# Designing a minibinder against flagellar protein FliT

Target, FliT from the Bacteroidota/Chlorobiota group: MLQTVLEIGTQLQEALHTGDLDTLANLVARRGELLACLQSMPRPLTPTDQWQHLAANVQEQHHTLMTQLRRMESDLSQRLSNLSRYQQARQRYADPKTPGQQILHHHVHG

Starting binder: SKDFAKILFRPFPELVKALRLIARKKVREIEEKADEGGDGNIDVDEAIKRAFKIFNRFEKPLEKAEEAYKKASQ

Structure prediction before any mutation:
Amino acid sequence: MLQTVLEIGTQLQEALHTGDLDTLANLVARRGELLACLQSMPRPLTPTDQWQHLAANVQEQHHTLMTQLRRMESDLSQRLSNLSRYQQARQRYADPKTPGQQILHHHVHG
Amino acid sequence: SKDFAKILFRPFPELVKALRLIARKKVREIEEKADEGGDGNIDVDEAIKRAFKIFNRFEKPLEKAEEAYKKASQ
């Protein structure tokens, strides 16, 4: 079961590289379900070095994934800042909260 | 070993939260590119619909996983 969590973690890293958000969400959901199963299962009282080694690898994967996600978030924030400066040069995106006038007038074509 | 699983995967809600934030920012990027990339008059409504579709597909699997994790943590 921990081996399957590691395999999903590797697939998560690949999906992050390609930016496939649908695959990312599904893989995170599967990883969470496996973790929930692990937490709910009765365990033998056997300490195992192999189990501890696999668990350490999963923990390291989590840290790597969080680092990659933070980098991706930072990159998106910078790209949005650049686009925002372009939008200010053209005119702002119309606010649909203004009743009656803006919705009918600004977005007839758009 | 039950304790090890709980301790090692404790940050799962943070992973979910980070993924949700990334999805929201990706949605906004799609909206702003649609406003800019087609002479700025392209299909903003289509971009918003596409972005909302991504957000909905992202939210459902994460909610299921978070709920299963909460149940197991009781």

All structures and changes in binding described here are computed predictions, not measurements.

## Glu14→Arg/Ala18→Arg/Phe58→Met/Lys64→Leu

Is the binder carrying these mutations predicted to hold FliT more or less avidly than the starting design?

Less avidly, and the variant has no reliable docked position. In the starting binder, Ala18 on the first helix rests against target Leu69, and Phe58 on the second packs against target Leu21 and Ala25. Glu14 and Lys64 only graze FliT. A long, charged arginine may fit poorly in the alanine's place, but the four effects cannot be separated.

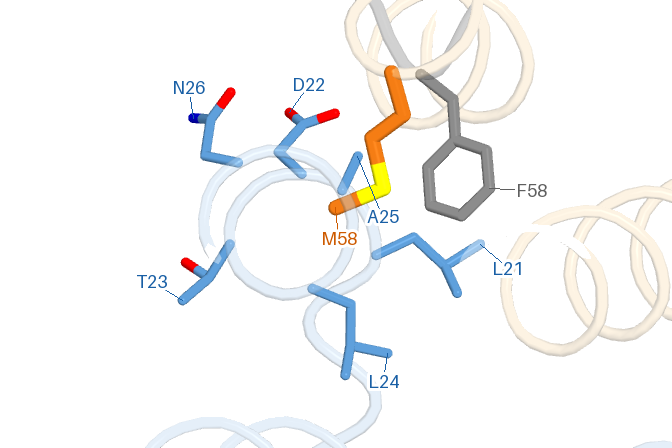
Phe58→Met overlaid on the earlier pose near target Leu21, Leu24 and Ala25, with the old side chain gray, the new one orange and target residues blue. The close-ups each come from a single predicted structure, whose polar contacts are dashed; a bond that most other predictions lack is treated as absent in the text.

## Lys26→His/Asp39→Glu/Phe58→Leu/Tyr69→Ile

Would these mutations strengthen the starting binder's grip?

No, the predicted grip weakens, and the arrangement of the complex becomes uncertain. Binder Lys26 originally touches target Leu21, while loop residue Asp39 has no steady partner. Two aromatic rings disappear: Phe58, and Tyr69, which lies against target Gln39. Their smaller replacements may cover too little surface.

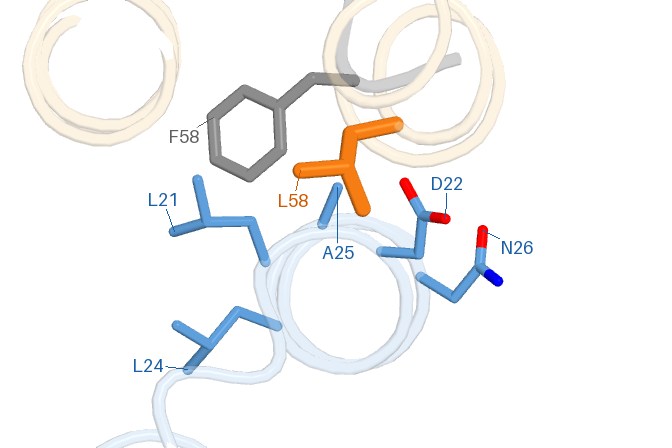
Phe58→Leu overlaid on the earlier pose beside target Leu21, Leu24 and Ala25.

## Phe4→Val/Glu36→Lys/Asp39→Glu/Val44→Ile

If the starting design acquires these mutations, which way does binding move?

Downward, the prediction suggests, with no dependable binding mode. Binder Phe4 and Glu36, at opposite ends of the first helix, originally meet target Trp51 and Gln52, and target Tyr86, respectively. Shrinking one and reversing the other's charge could loosen both ends. Asp39 and Val44 have no lasting contacts to lose.

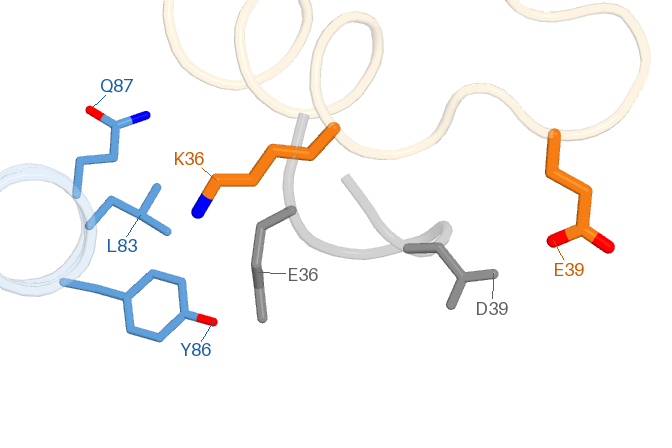
Glu36→Lys/Asp39→Glu, shown with target Leu83, Tyr86 and Gln87.

## Lys25→Glu/Ala68→Leu

Does this pair make a better or a worse binder?

A worse one by prediction, and its placement is unresolved. Binder Lys25 normally forms a salt bridge with target Glu73, hydrogen-bonds to Ser77 and packs against Leu76 and Leu80. Glutamate would probably turn that attraction into repulsion. Binder Ala68 only brushes target Glu33 and Ala36, though added bulk there may also matter.

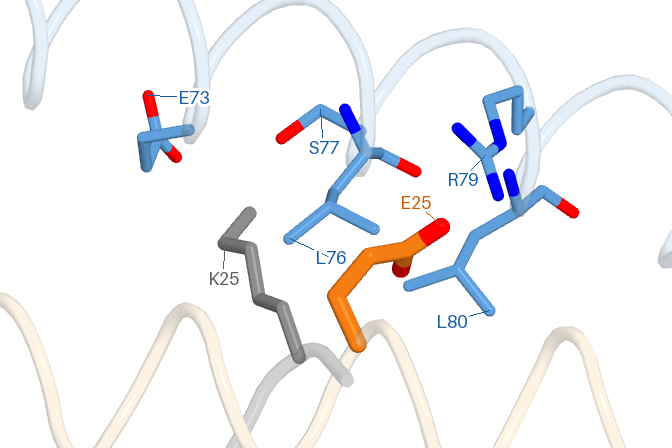
Lys25→Glu overlaid on the earlier pose among target Glu73, Leu76, Ser77 and Leu80.

## Ile22→Asn/Asp43→His

Is this variant expected to bind more or less avidly than the starting design?

Less avidly, with no trustworthy model of the complex. Binder Ile22 sits against target Leu69, Met72, Glu73 and Leu76, a largely hydrophobic patch that polar asparagine should suit poorly. That seems the likelier cause, since Asp43 makes no steady contact.

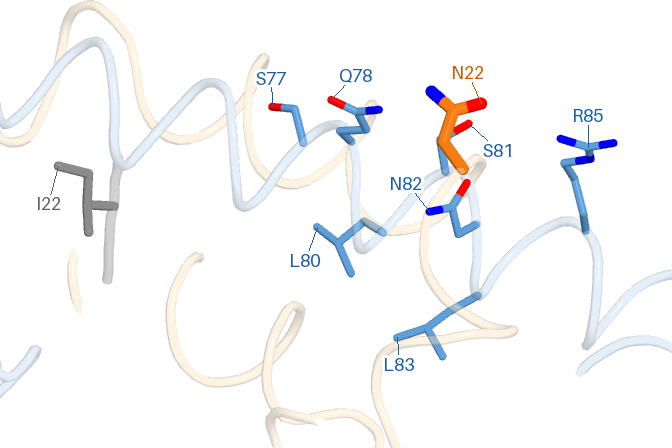
Ile22→Asn overlaid on the earlier pose, with target Ser77, Leu80 and Leu83 drawn.

## Lys6→Phe/Lys64→Phe

Would two phenylalanines tighten the starting binder's hold?

No, the computed hold is weaker and the docking doubtful. Binder Lys6 has no regular partner and Lys64 only skims target Glu33, so the contacts do little to explain this result.

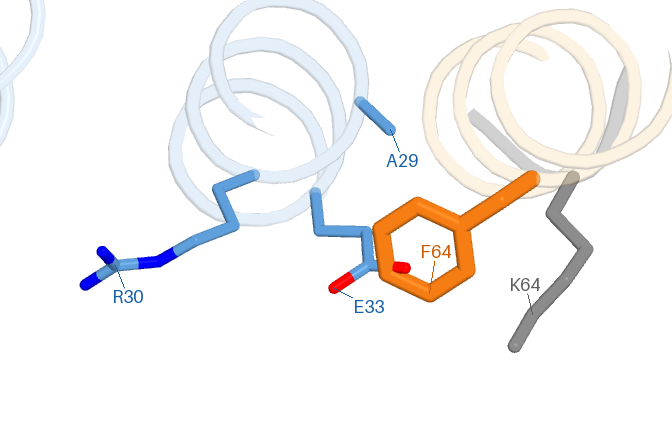
Lys64→Phe overlaid on the earlier pose near target Ala29, Arg30 and Glu33.

## Glu32→Gln/Phe58→Leu

Where does binding go if the starting design takes on this pair?

Most likely down, and the prediction settles on no clear pose. Binder Glu32 originally touches target Leu83, and glutamine keeps its size while removing its charge. Phe58 again gives up its ring beside target Leu21 and Ala25, a plausible cost, though never tested alone.

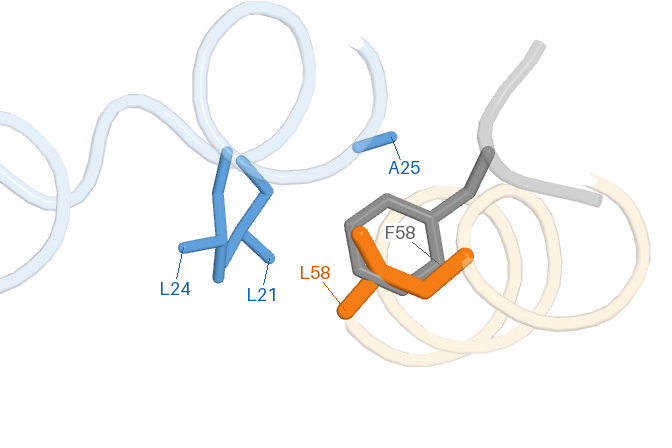
Phe58→Leu beside target Leu21, Leu24 and Ala25.

## Ala5→Lys/Leu21→Lys/Ile22→Arg/Asp45→Arg

Do these positive charges make the binder better or worse?

Worse, as modelled, and no bound position is convincing. Binder Leu21 packs against target Glu73, so lysine might seem attractive there, but arginine at 22 brings charge to the patch around target Leu69 and Leu76. As with asparagine, losing hydrophobic packing may be the problem. Binder Ala5 and Asp45 have little or no contact. The starting design remains the best so far.

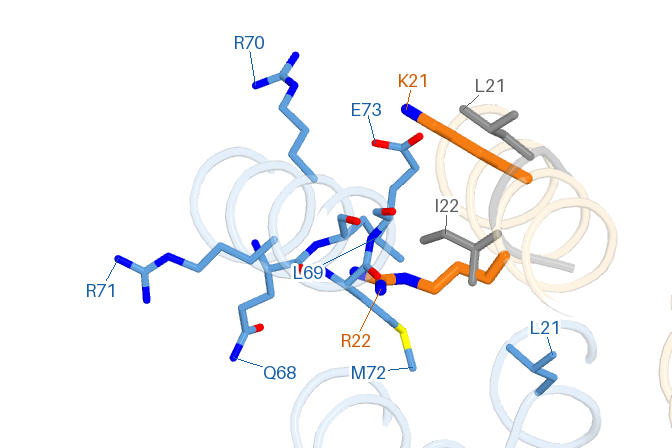
Leu21→Lys/Ile22→Arg overlaid on the earlier pose near target Leu69, Met72 and Glu73.

## Pro11→Asp/Phe12→His/Arg28→Lys/Glu32→Leu

Is this variant predicted to bind more or less avidly than the starting design?

Far more avidly, and all four mutations carry forward. Binder His12 keeps the phenylalanine's contacts with target Val28 and Gly32, adds Leu35 and Arg31, and hydrogen-bonds to that arginine. Binder Asp11 stays against target His62, which gains a hydrogen bond from binder Glu14.

Further along the helix, Lys28 still meets target Leu80, and Leu32 offers target Leu83 a hydrophobic partner in place of an acid. Binder Leu8 loses touch with target Ala55. Better-matched chemistry at both sites could explain the gain, but no mutation earns the credit alone.

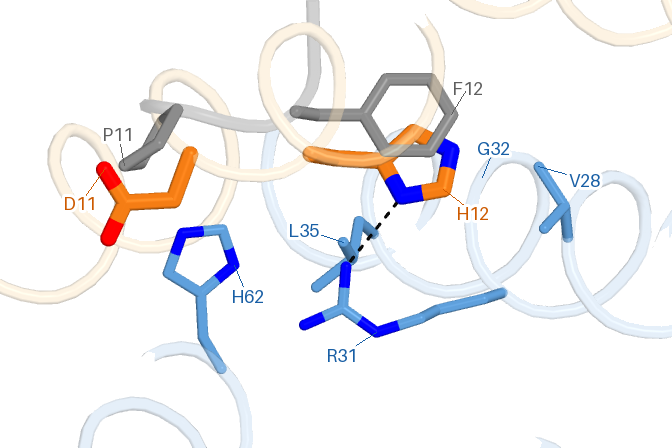
Pro11→Asp/Phe12→His with target Val28, Arg31, Gly32, Leu35 and His62.

## Phe9→Ile/Lys26→Val

Would this pair strengthen the grip of the best design so far?

Yes, greatly in the prediction, and both mutations are kept. Binder position 9 shifts from target Leu35, Ala36 and Gln39 to Leu38 and Gln39. Val26 retains the lysine's contact with target Leu76, gives up Leu21 and removes a positive charge near target Arg79. Relief of that repulsion may help, even though binder Leu19 also loses target Val28.

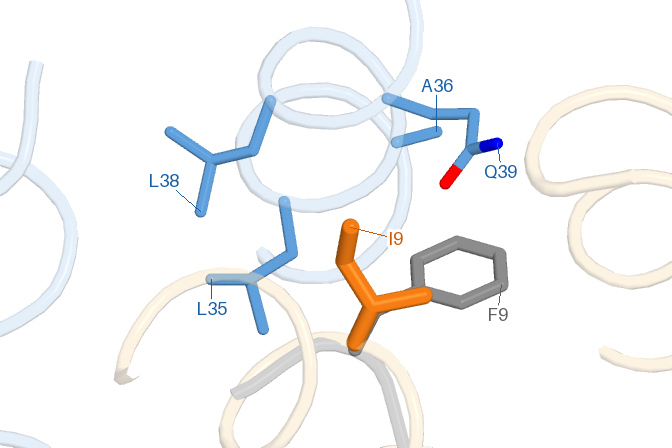
Phe9→Ile beside target Leu35, Ala36, Leu38 and Gln39.

## Glu29→Val/Phe58→Met

If the best design so far acquires this pair, which way does binding move?

Sharply downward, by prediction. Binder position 29 trades its salt bridge with target Arg79 for packing against Leu80. Met58 touches only target Ala25, whereas phenylalanine also covers Leu21 and Leu24. New contacts elsewhere, including binder Leu19 with target Val28, do not compensate. The lost ring fits the earlier results at 58, although valine, a poor helix former, could contribute.

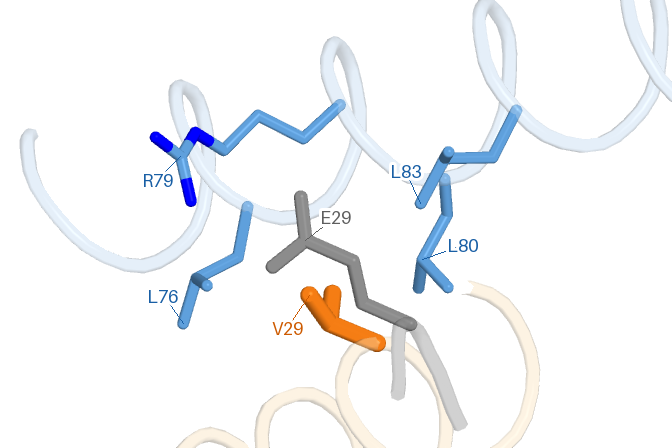
Glu29→Val near target Leu76, Arg79, Leu80 and Leu83.

## Leu8→Val/Glu29→Lys

Do these mutations yield a better or a worse binder than the best design so far?

A much worse one, as computed. Binder Leu8 reaches target Leu35, Leu38, Ala55, Val58 and Gln59, while the shorter valine keeps only Leu35 and Val58. Lys29 replaces the salt bridge to target Arg79 with a like charge. Binder Val26 and Lys33 also slip off target Leu76 and Leu83, respectively. Poorer filling and repulsion are both plausible causes.

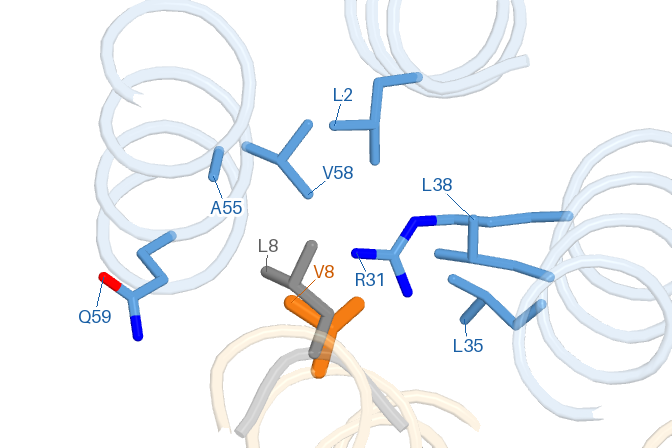
Leu8→Val among target Leu35, Leu38, Ala55, Val58 and Gln59.

## Glu29→Leu/Pro61→Ala

Is this variant expected to bind more or less avidly than the best design so far?

More avidly, and both mutations are adopted. Binder Leu29 gives up the salt bridge with target Arg79 and packs against Leu80, so that bridge appears dispensable. Valine makes the same trade, but leucine suits a helix better and here Phe58 is intact. Ala61, like the proline, only grazes target Ala25, though it may steady the second helix.

Binder Leu32 gains a backbone hydrogen bond with target Gln87, and Phe55 reaches target Leu21. Meanwhile, binder His12 and Leu15 lose target Val28 and Leu69, respectively.

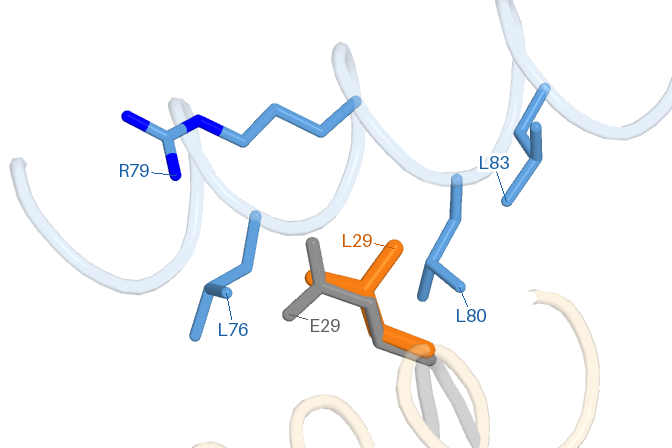
Glu29→Leu near target Leu76, Arg79, Leu80 and Leu83.

## Leu15→Tyr/Ile22→Phe/Phe58→Trp/Tyr69→Glu

Would these mutations improve the grip of the best design so far?

No, the predicted grip is far weaker, with no credible docked arrangement. Larger rings replace binder Leu15 (against target Arg31, Leu65 and Met66), Ile22 (against Leu69, Glu73 and Leu76) and Phe58 (against Leu21, Leu24 and Ala25), and may overfill those sites. Glutamate also removes the ring that Tyr69 lays over target Gly32, Leu35 and Ala36.

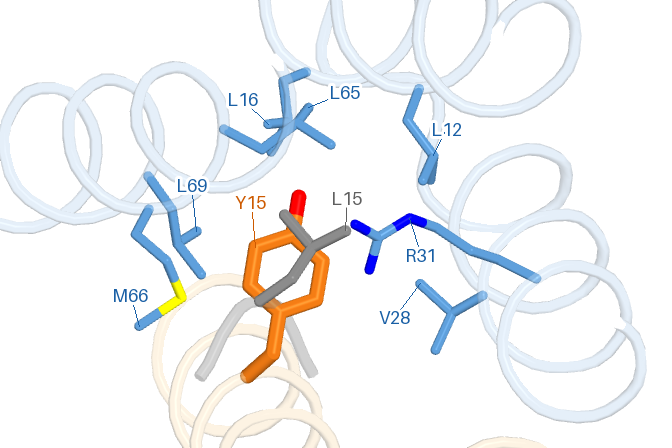
Leu15→Tyr among target Arg31, Leu65, Met66 and Leu69.

## Phe4→Gln/Gly40→Ser

Which way does binding move if the best design so far takes on this pair?

Probably downward, according to the model. Binder Gln4 still touches target Trp51 and Ala55 but loses Ala56, and neighboring Asp3 loses its salt bridge with target Arg43. His12 regains target Val28, while loop position 40 has no steady contact either way. A polar amide probably complements the tryptophan less well than an aromatic ring.

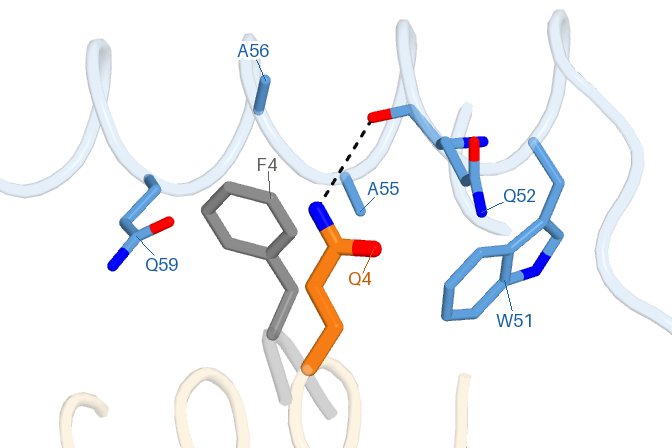
Phe4→Gln beside target Trp51, Ala55 and Ala56.

## Ala5→Leu/Leu15→Ile

Does this pair make the best design so far a better or a worse binder?

A far worse one in the prediction, and its position on FliT is uncertain. Binder Ala5 only brushes target Leu38, Arg43 and Trp51, where leucine might crowd. Isoleucine at 15 branches closer to the backbone than leucine and may fit target Arg31, Leu65 and Met66 poorly. Hydrophobicity alone appears insufficient.

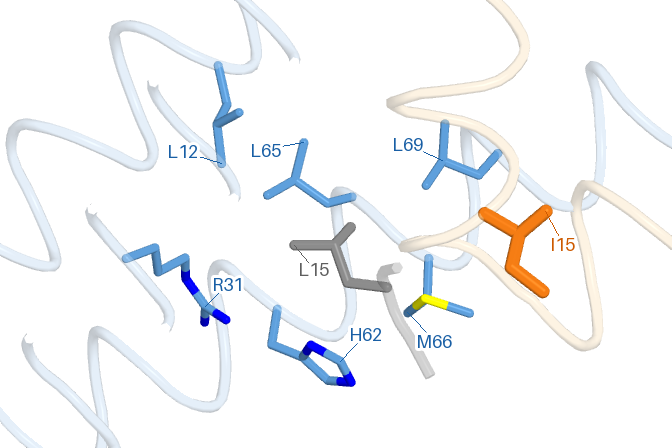
Leu15→Ile overlaid on the earlier pose near target Arg31, Leu65 and Met66.

## Asp11→Pro/Ser73→Gln

Is this variant predicted to bind more or less avidly than the best design so far?

Far less avidly. The restored proline still touches target His62, but the nearby binder residues rearrange. Phe4 leaves target Ala55 and Ala56 for Arg43, and Asp3 loses its salt bridge to that arginine. Binder Leu8 gains target Trp51, and His12 hydrogen-bonds to the backbone of target Val28. Proline may distort the first helix, although Gln73 also loses the serine's faint contact with target Ala36 and Gln39.

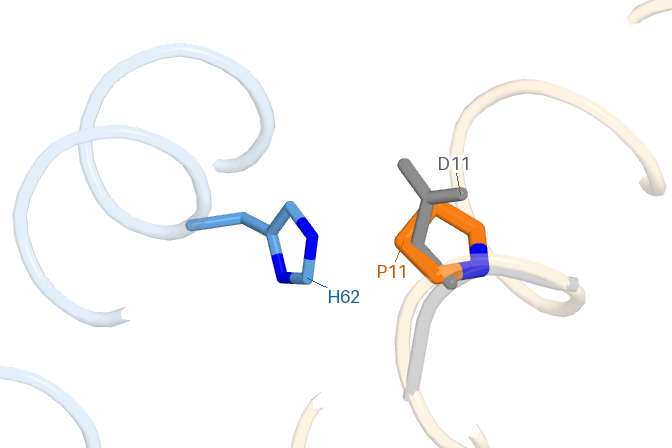
Asp11→Pro beside target His62.

## The best design and what FliT asks of a binder

The best design overall carries Phe9→Ile/Pro11→Asp/Phe12→His/Lys26→Val/Arg28→Lys/Glu29→Leu/Glu32→Leu/Pro61→Ala. It is predicted to bind far better than the start, with a confidently modelled interface.

Final binder: SKDFAKILIRDHPELVKALRLIARKVVKLIELKADEGGDGNIDVDEAIKRAFKIFNRFEKALEKAEEAYKKASQ

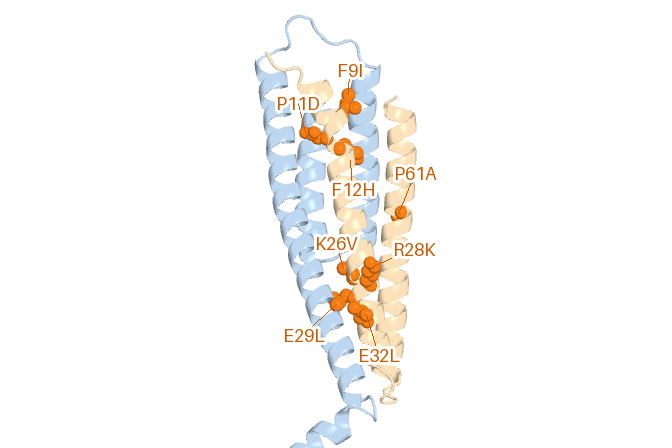
The whole final complex, with FliT pale blue, the binder pale orange and side chains that differ from the start as orange spheres.

The predictions favor a long first helix with closely fitted hydrophobic side chains: Phe4 against target Trp51, Leu8 against Leu35 and Val58, Ile9 against Leu38, Leu15 against Leu65 and Met66, and Ile22 against Leu69 and Leu76. Binder Val26, Leu29 and Leu32 continue the stripe over target Leu76, Leu80 and Leu83. On the second helix, aromatic Phe58 covers target Leu21, Leu24 and Ala25, and Tyr69 covers Gly32, Leu35 and Ala36.

Polar residues are favored where they have partners. Binder Asp3 pairs with target Arg43, His12 with Arg31, Asp11 and Glu14 with His62, Lys25 with Glu73 and Ser77, and Arg57 with Asp22.

The predictions argue against positive charge at binder positions 26 and 29 near target Arg79, an acid at 25, polar residues at 4 and 22, proline at 11, and resizing or reshaping the side chains at 8, 15 and 58. Because every variant combines mutations, each of these preferences is an inference.